# Fitting a helical minibinder to the ribosomal silencing factor RsfS

The site on RsfS from Myxococcia posed a mixed chemical problem. Aromatic and aliphatic side chains lay close to acidic ones, so a binder had to cover a greasy surface without stranding charged groups away from water or a polar partner.

Target sequence: MALAAAAAGLDKKAMGVEIIDVAGKVDYADYLVLMTGHADRHVAAIADAVDEALGKQGYHAISIEGLPRGQWVLIDFVDIVVHVFLAETRALYDLDGLWMDAKRVRVPGT

Starting minibinder, 93 residues: MSREEARERVIKYRKELVELAENSDDAEFLEGLKKIFKEVAGDPSVAIFLLITALIAVIDRNFDEDLVELIKEVFKGKEEVVRAFRKLIKKRQ

Here is the predicted structure of the unmutated complex.
Amino acid sequence: MALAAAAAGLDKKAMGVEIIDVAGKVDYADYLVLMTGHADRHVAAIADAVDEALGKQGYHAISIEGLPRGQWVLIDFVDIVVHVFLAETRALYDLDGLWMDAKRVRVPGT
Amino acid sequence: MSREEARERVIKYRKELVELAENSDDAEFLEGLKKIFKEVAGDPSVAIFLLITALIAVIDRNFDEDLVELIKEVFKGKEEVVRAFRKLIKKRQ
């Protein structure tokens, strides 16, 4: 699931794609998937592509927050949570640093 | 907290938080957040998730300092949550 979300983002030219193993660090999910778009419409396109790609595999989001604004989009797939940031927003809110002691999963093509 | 309990709380309070953000002025929003965070005070990961949801919902409003003070009050004695939140918004400040 997490690798499929990352691949869908990369296919839409997402930058800064990371998968963070948060199992045992948070109670609500196993992985966080972080990625970045360069404009609000790019962020929205990445988010839509992730939602569509995972939906085709039978994984449906229970919520999507941050659309249509496109500054920080959260897509909740339960076992994974996807964050798509506008670059400026990712610089202001250090989500990467919040779990800097967590293991990163290798993302093919990055 | 169990995965099932954490997910139930996330779903419930995310919905309440979003409705609160859409229908409240700044003071009402902060008071409603305080009540929600008191309900999740026992699980730092759920609290931080809901805090992220709040930041997204009001990203154009400047609540960072008010949120820091609210988190300190609600999570008094639970410094893990306070430190995590301050780290999250450090660059914003």

None of these binders was made or assayed, and all structures and binding effects are predictions.

In the starting model, the binder's helix 1 offered arginines to the target's Asp30, Glu65, Asp76 and Asp79. Helix 3 lay across the target's Tyr28, Trp72 and Leu74, and helix 5 reached the region around its Tyr93. Each variant was built on the best design so far, called the template.

## 1. Ala84 to Gln, Lys91 to Gly, Arg92 to Leu

In binder helix 5, Ala84 grazed the target's Leu98, Lys91 rested on its Ala91 and Leu92, and Arg92 hydrogen-bonded to its Tyr93 and the backbone of its Leu92. Computed binding went up, and this variant became the template.

Gln84 packed against target Leu98, and binder Lys90 met target Asp94, while positions 91 and 92 gave up most of their contact. Better coverage of Leu98 may have helped, but no replacement could be credited alone.

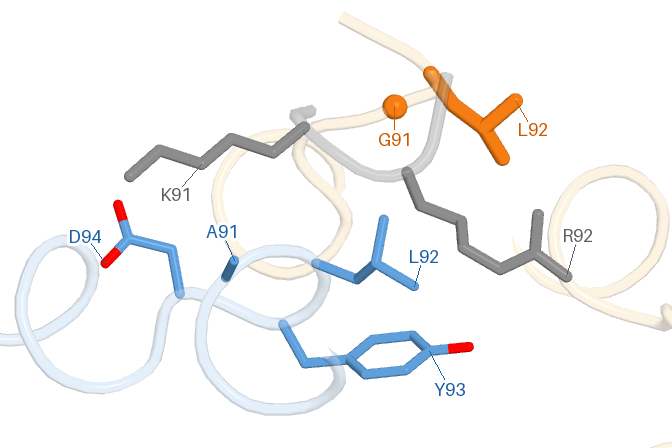
Lys91 to Gly and Arg92 to Leu, with old side chains in gray, new ones in orange, and target Ala91, Leu92, Tyr93 and Asp94 in blue. In every panel, a dashed line is a polar contact in that particular model; the text counts only contacts that most of the models share.

## 2. Val18 to Phe, Phe49 to Tyr, Ile56 to Val

Val18 in helix 1 brushed target Glu65. In helix 3, Phe49 sat against target Tyr28, Leu74 and Val81, and Ile56 against target Glu65, Trp72 and Leu74. The modelled interaction got much weaker.

Phe18 leaned on Glu65, and Val56 kept the same partners. Tyr49 hydrogen-bonded to target Asp76 but left Leu74 and Val81, suggesting that the hydroxyl drew the ring off its hydrophobic seat, although the other replacements may have contributed.

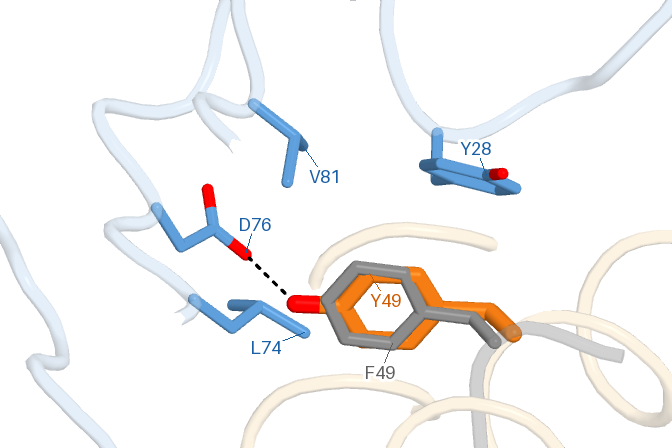
Phe49 to Tyr beside target Tyr28, Leu74, Asp76 and Val81.

## 3. Arg14 to Lys, Ser45 to Asp, Gln84 to Asn

Arg14 in helix 1 hydrogen-bonded to target Ser63 and formed salt bridges with target Glu65 and Asp76. Ser45 in helix 3 touched the target's Val26 and Tyr28 and bonded to its Asp27 backbone, while Gln84 covered target Leu98. The combination was computed to be strongly unfavorable.

Lys14 lost Glu65, Asp45 lost the backbone bond and sat near a like charge, and Asn84 fell short of Leu98. Lysine may have been unable to span the acids as arginine's broad guanidinium group did, but its effect was not isolated.

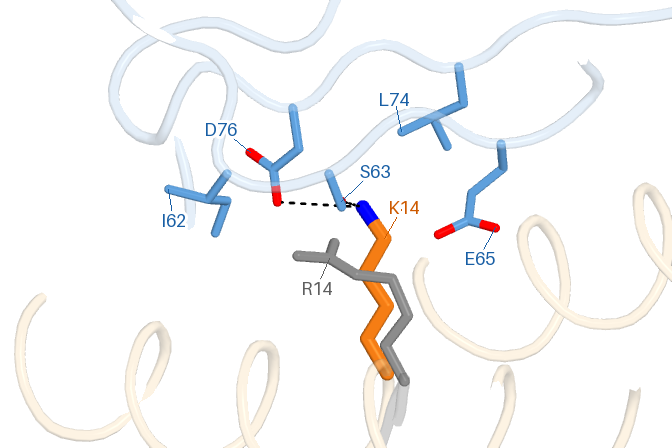
Arg14 to Lys with target Ser63, Glu65, Asp76 and their neighbors.

## 4. Leu88 to Tyr

Leu88 in helix 5 nestled against target Leu95, and its backbone bonded to that of target Asp94. By the model, this variant was far less likely to bind.

Tyr88 held no stable contact, and the salt bridge from binder Asp60 to target Arg69 also disappeared. The ring was probably too bulky for the leucine's place.

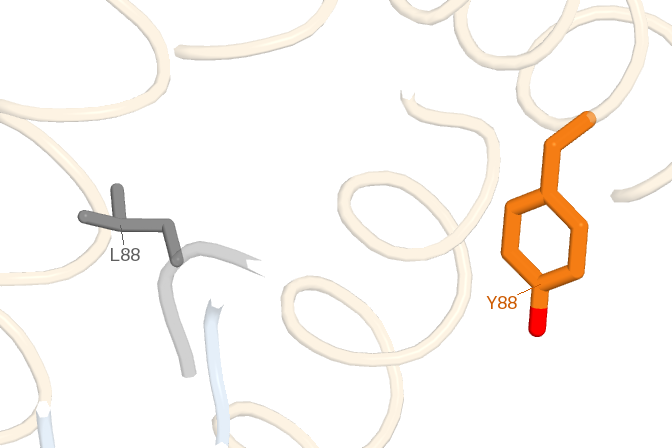
Leu88 to Tyr, with the old binder overlaid on the new pose and no target residue near enough to draw.

## 5. Met1 to Ile

The binder's N-terminal Met1 only skimmed target Asp27. Computed binding went down sharply.

Ile1 settled against Asp27, with no other change in contacts. Crowding a carboxylate with hydrocarbon can be costly, but the contacts did not explain so large a drop.

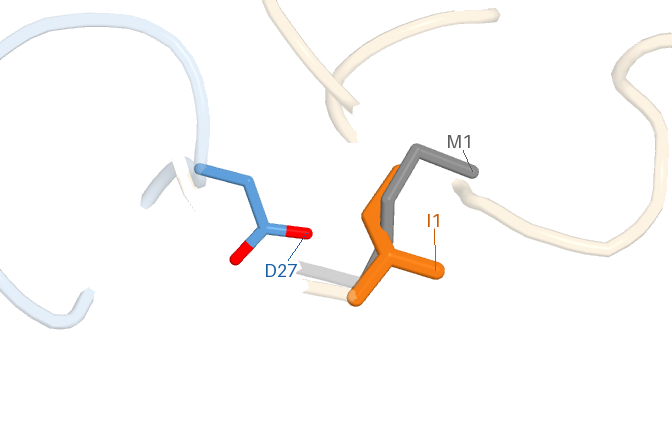
Met1 to Ile next to target Asp27.

## 6. Arg7 to Lys, Leu55 to Arg, Leu88 to Val

Arg7 in helix 1 paired with target Asp76 and lay along target Tyr28 and Val78. Leu55 in helix 3 covered target Trp72 and Tyr93, and Leu88 engaged target Asp94 and Leu95. These replacements greatly weakened the modelled interaction.

Lys7 preserved the salt bridge. Arg55 hydrogen-bonded to Tyr93 but left Trp72, and Val88 traded its partners for target Leu98. Disrupted hydrophobic packing at either position was a plausible cause.

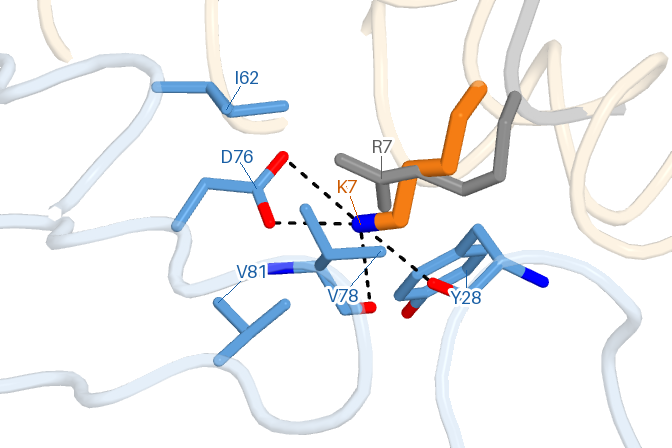
Arg7 to Lys among target Tyr28, Ile62, Asp76, Val78 and Val81.

## 7. Asp43 to Lys

Asp43, in a binder loop, touched the similarly charged Asp27 of the target. Reversing its charge was computed to be unfavorable.

Lys43 formed no salt bridge or other lasting contact, although binder Arg7 and Ser45 gained hydrogen bonds. The contacts left the loss unexplained, but showed that nearby opposite charges need not pair.

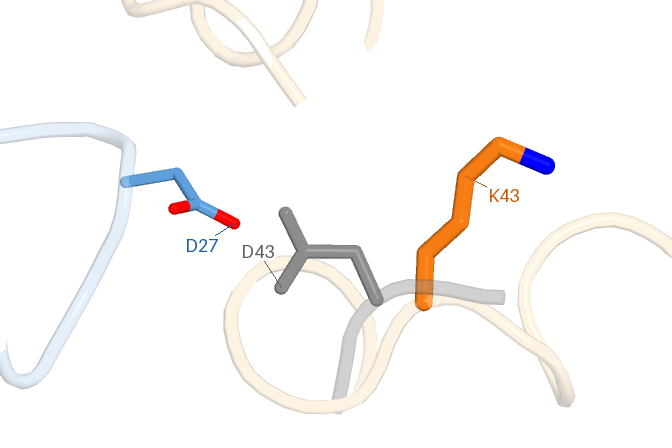
Asp43 to Lys with target Asp27.

## 8. Ala6 to Phe, Val18 to Leu, Ile56 to Thr

Ala6 in helix 1 fitted against target Asp27 and Tyr28. Val18 grazed target Glu65, which Ile56 covered along with target Trp72 and Leu74. The model made this variant much less likely to bind.

It could not be placed reliably on the target, so no new contacts could be read. Crowding by Phe6 and lost hydrophobic surface at Thr56 were both possible reasons.

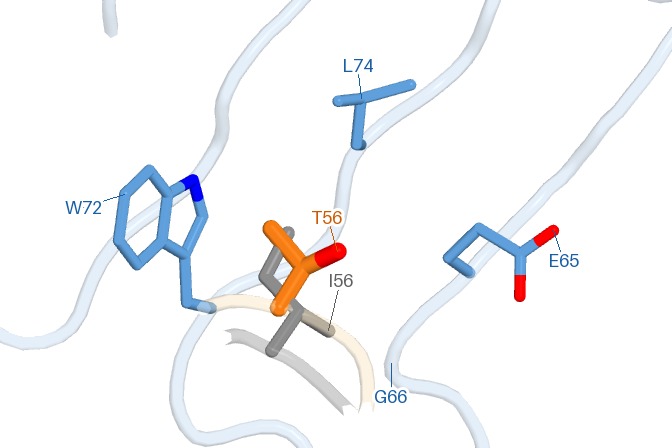
Ile56 to Thr with target Glu65, Gly66, Trp72 and Leu74.

## 9. Ile52 to Tyr

Ile52 in helix 3 was lodged against target Trp72 and Leu95. With tyrosine there, computed binding fell steeply.

Tyr52 kept those partners, reached target His83 and Leu98, and hydrogen-bonded to target Trp99. However, the binder shifted, and contacts were lost elsewhere, including that of its Ser45 with target Tyr28. The larger ring apparently gained local contacts at the expense of the overall fit.

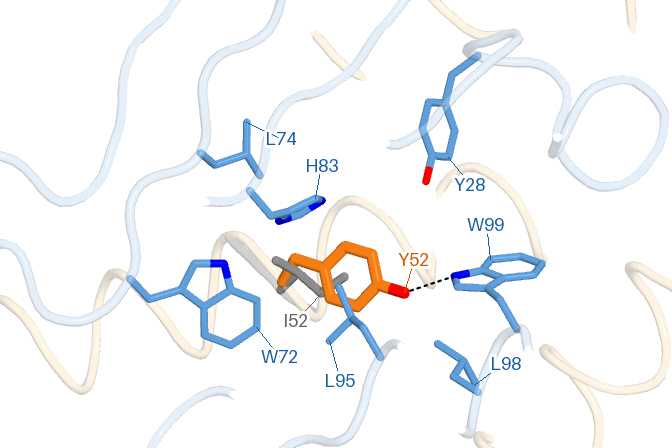
Ile52 to Tyr amid target residues including Trp72, His83, Leu95, Leu98 and Trp99.

## 10. Val10 to Ile, Val18 to Phe, Ser45 to Leu

In helix 1, Val10 lightly touched target Tyr28 and Asp76, as Val18 did target Glu65. Ser45 held the target loop from Val26 to Tyr28. The set was computed to be highly unfavorable.

Ile10 and Phe18 pressed on Tyr28 and Glu65 respectively, but Leu45 retained only Val26, and binder Arg14 lost its bond to target Ser63. A leucine side chain cannot hydrogen-bond to the loop, which may account for part of the loss.

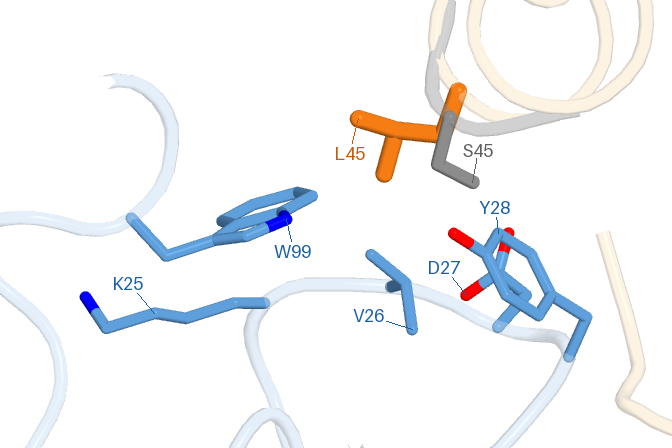
Ser45 to Leu with target Lys25, Val26, Asp27, Tyr28 and Trp99.

## 11. Leu51 to Ile

Leu51 in helix 3 had no persistent contact with the target. The modelled interaction got stronger, and Ile51 was carried forward in the template.

Ile51 also stayed off the target, but binder Ser45 gained packing with target Asp27, and binder Lys87 with target Leu98. The different branching may have adjusted how the binder's helices sat together, improving the fit indirectly.

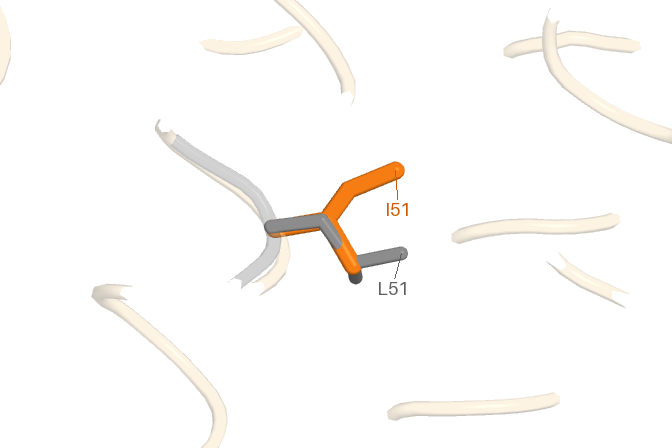
Leu51 to Ile, with no target residue close enough to draw.

## 12. Ile11 to Met, Ser45 to Met, Lys87 to Gly

Ile11 in helix 1 touched target Ile62, Ser45 held the loop around target Asp27, and Lys87 in helix 5 lay on target Leu98. Computed binding dropped far below the new template's.

Met11 kept Ile62, but Met45 touched only target Val26, and Gly87 merely brushed target Asp94. The lost loop bond may have mattered, as may glycine's tendency to destabilize a helix.

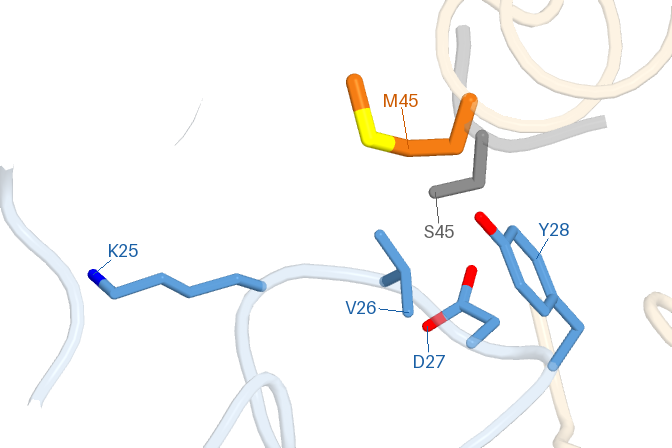
Ser45 to Met beside target Lys25, Val26, Asp27 and Tyr28.

## 13. Ser45 to Asp

Ser45, which packed along target Val26 to Tyr28 and bonded to the Asp27 backbone, was now replaced alone. Computed binding was essentially unchanged, and the template was kept.

Asp45 preserved the backbone bond and the packing with Val26 and Tyr28, despite the neighboring negative charge. A compact polar residue seemed sufficient. This pointed toward Lys14 or Asn84 as the trouble in variant 3, though the template had since changed.

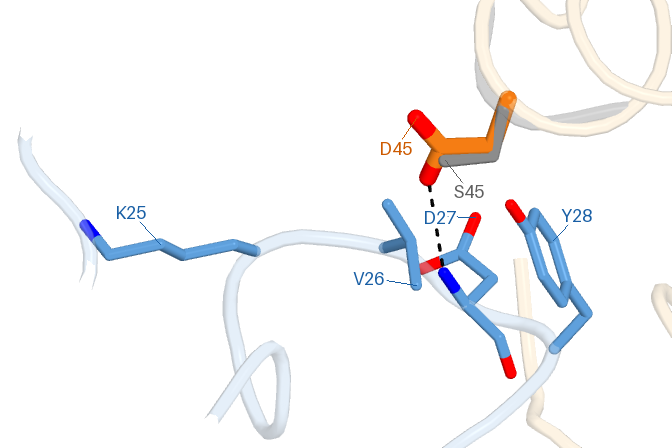
Ser45 to Asp beside target Lys25, Val26, Asp27 and Tyr28.

## 14. Ile11 to Trp, Leu55 to Ala, Ile59 to Trp

Ile11 met target Ile62, Leu55 covered target Trp72 and Tyr93, and the binder's loop residue Ile59 touched target Gln71 and Trp72. The result was far less likely to bind, by the model.

Trp11 stayed on Ile62, but neither Ala55 nor Trp59 reached Trp72, and binder Arg14 lost its salt bridge to target Asp76. Uncovering Trp72 probably contributed.

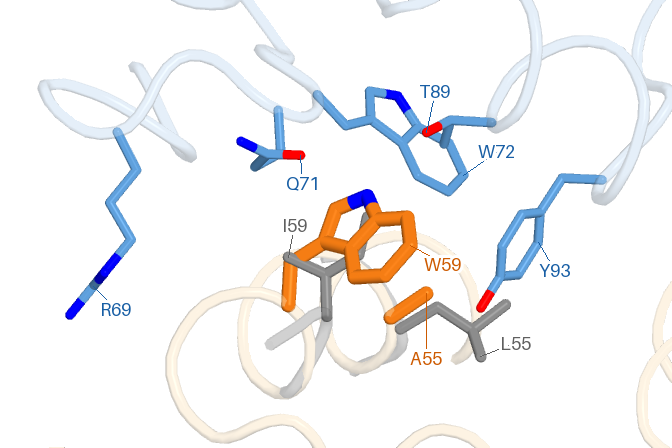
Ile59 to Trp and Leu55 to Ala with target Arg69, Gln71, Trp72, Thr89 and Tyr93.

## 15. Val10 to Met, Phe49 to Gln, Gln84 to His

Val10 skimmed target Tyr28 and Asp76, Phe49 sat on target Tyr28, Leu74 and Val81, and Gln84 touched target Leu98. The modelled interaction became much weaker.

Met10 packed against Tyr28, and His84 added target Trp99. Gln49 hydrogen-bonded to Tyr28 but lost Leu74 and Val81, as Tyr49 had. Both cases suggested that a hydrogen bond was poor compensation for this packing, though neither isolated position 49.

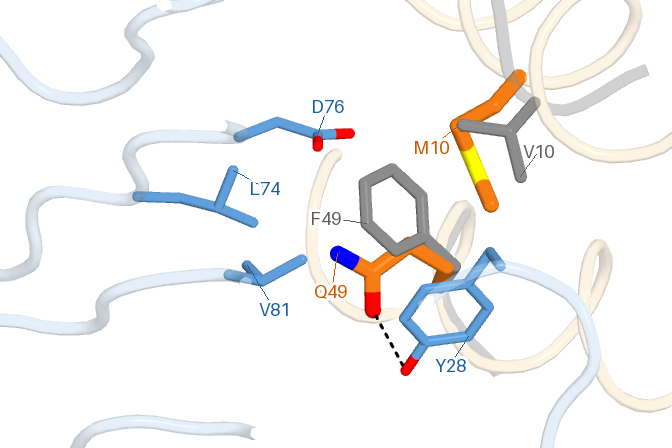
Phe49 to Gln and Val10 to Met with target Tyr28, Leu74, Asp76 and Val81.

## 16. Ala6 to Ile

The binder's small Ala6 was tucked against target Asp27 and Tyr28. Enlarging it was computed to be very unfavorable.

Ile6 kept only Asp27, and binder Ser45 lost its packing with target Val26 and Tyr28. The branched side chain probably wedged the target loop away, consistent with the result for the variant containing Phe6.

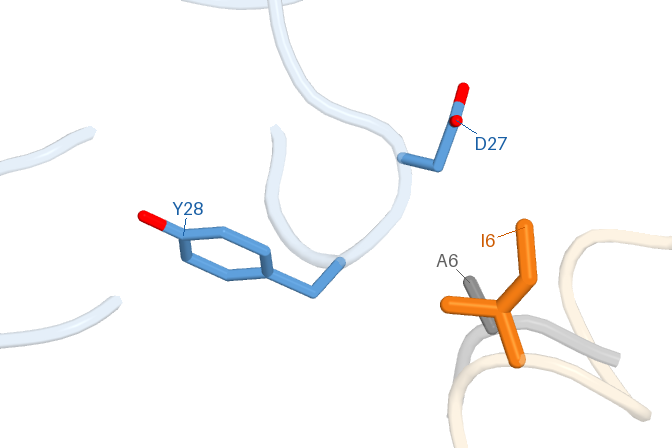
Ala6 to Ile against target Asp27 and Tyr28.

## The resulting design and what RsfS asks of a binder

The best design was variant 11, which combined Leu51 to Ile with Ala84 to Gln, Lys91 to Gly and Arg92 to Leu. Its computed binding was far above the starting design's, and its interface was predicted with confidence. In this model, binder Gly91 made a backbone hydrogen bond to target Leu92, and binder Leu92 rested on target Leu92 and Tyr93.

Final sequence: MSREEARERVIKYRKELVELAENSDDAEFLEGLKKIFKEVAGDPSVAIFLIITALIAVIDRNFDEDLVELIKEVFKGKEEVVRQFRKLIKGLQ

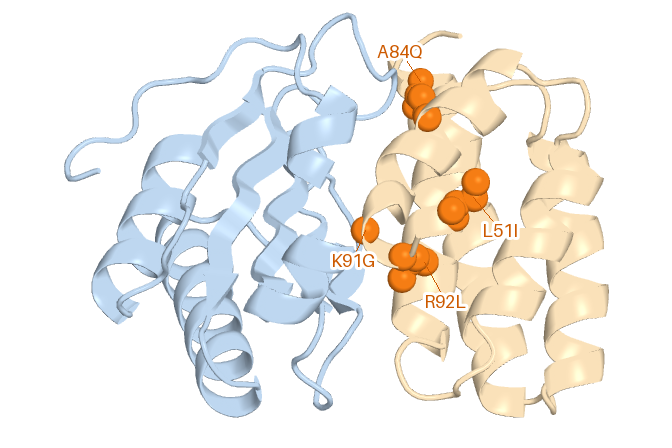
The whole final complex, with the target pale blue, the binder pale orange, and side chains that differ from the start as orange spheres.

The predictions favored a hydrophobic center of closely matched sizes. On the binder, this meant Phe49 against target Tyr28, Leu74 and Val81; aliphatic residues at 52, 55, 56 and 59 around target Trp72; and Leu88 against target Leu95. Alongside, binder arginines 3, 7 and 14 met the target's acids, and binder Asp60 paired with target Arg69. The target's Tyr28 loop was best served by alanine at binder position 6 and a compact hydrogen-bonding residue, serine or aspartate, at 45. The binder's Ile51 appeared to help indirectly, while its Gln84 and Lys87 covered target Leu98.

The predictions disfavored extra bulk at binder positions 6, 52 and 88 and, for unclear reasons, isoleucine at 1 and lysine at 43. Combined replacements also argued, less firmly, against polar groups at 49, large nonpolar residues at 45, and uncovering target Trp72. Added local contacts were a poor guide to predicted binding when they disturbed the rest of the interface.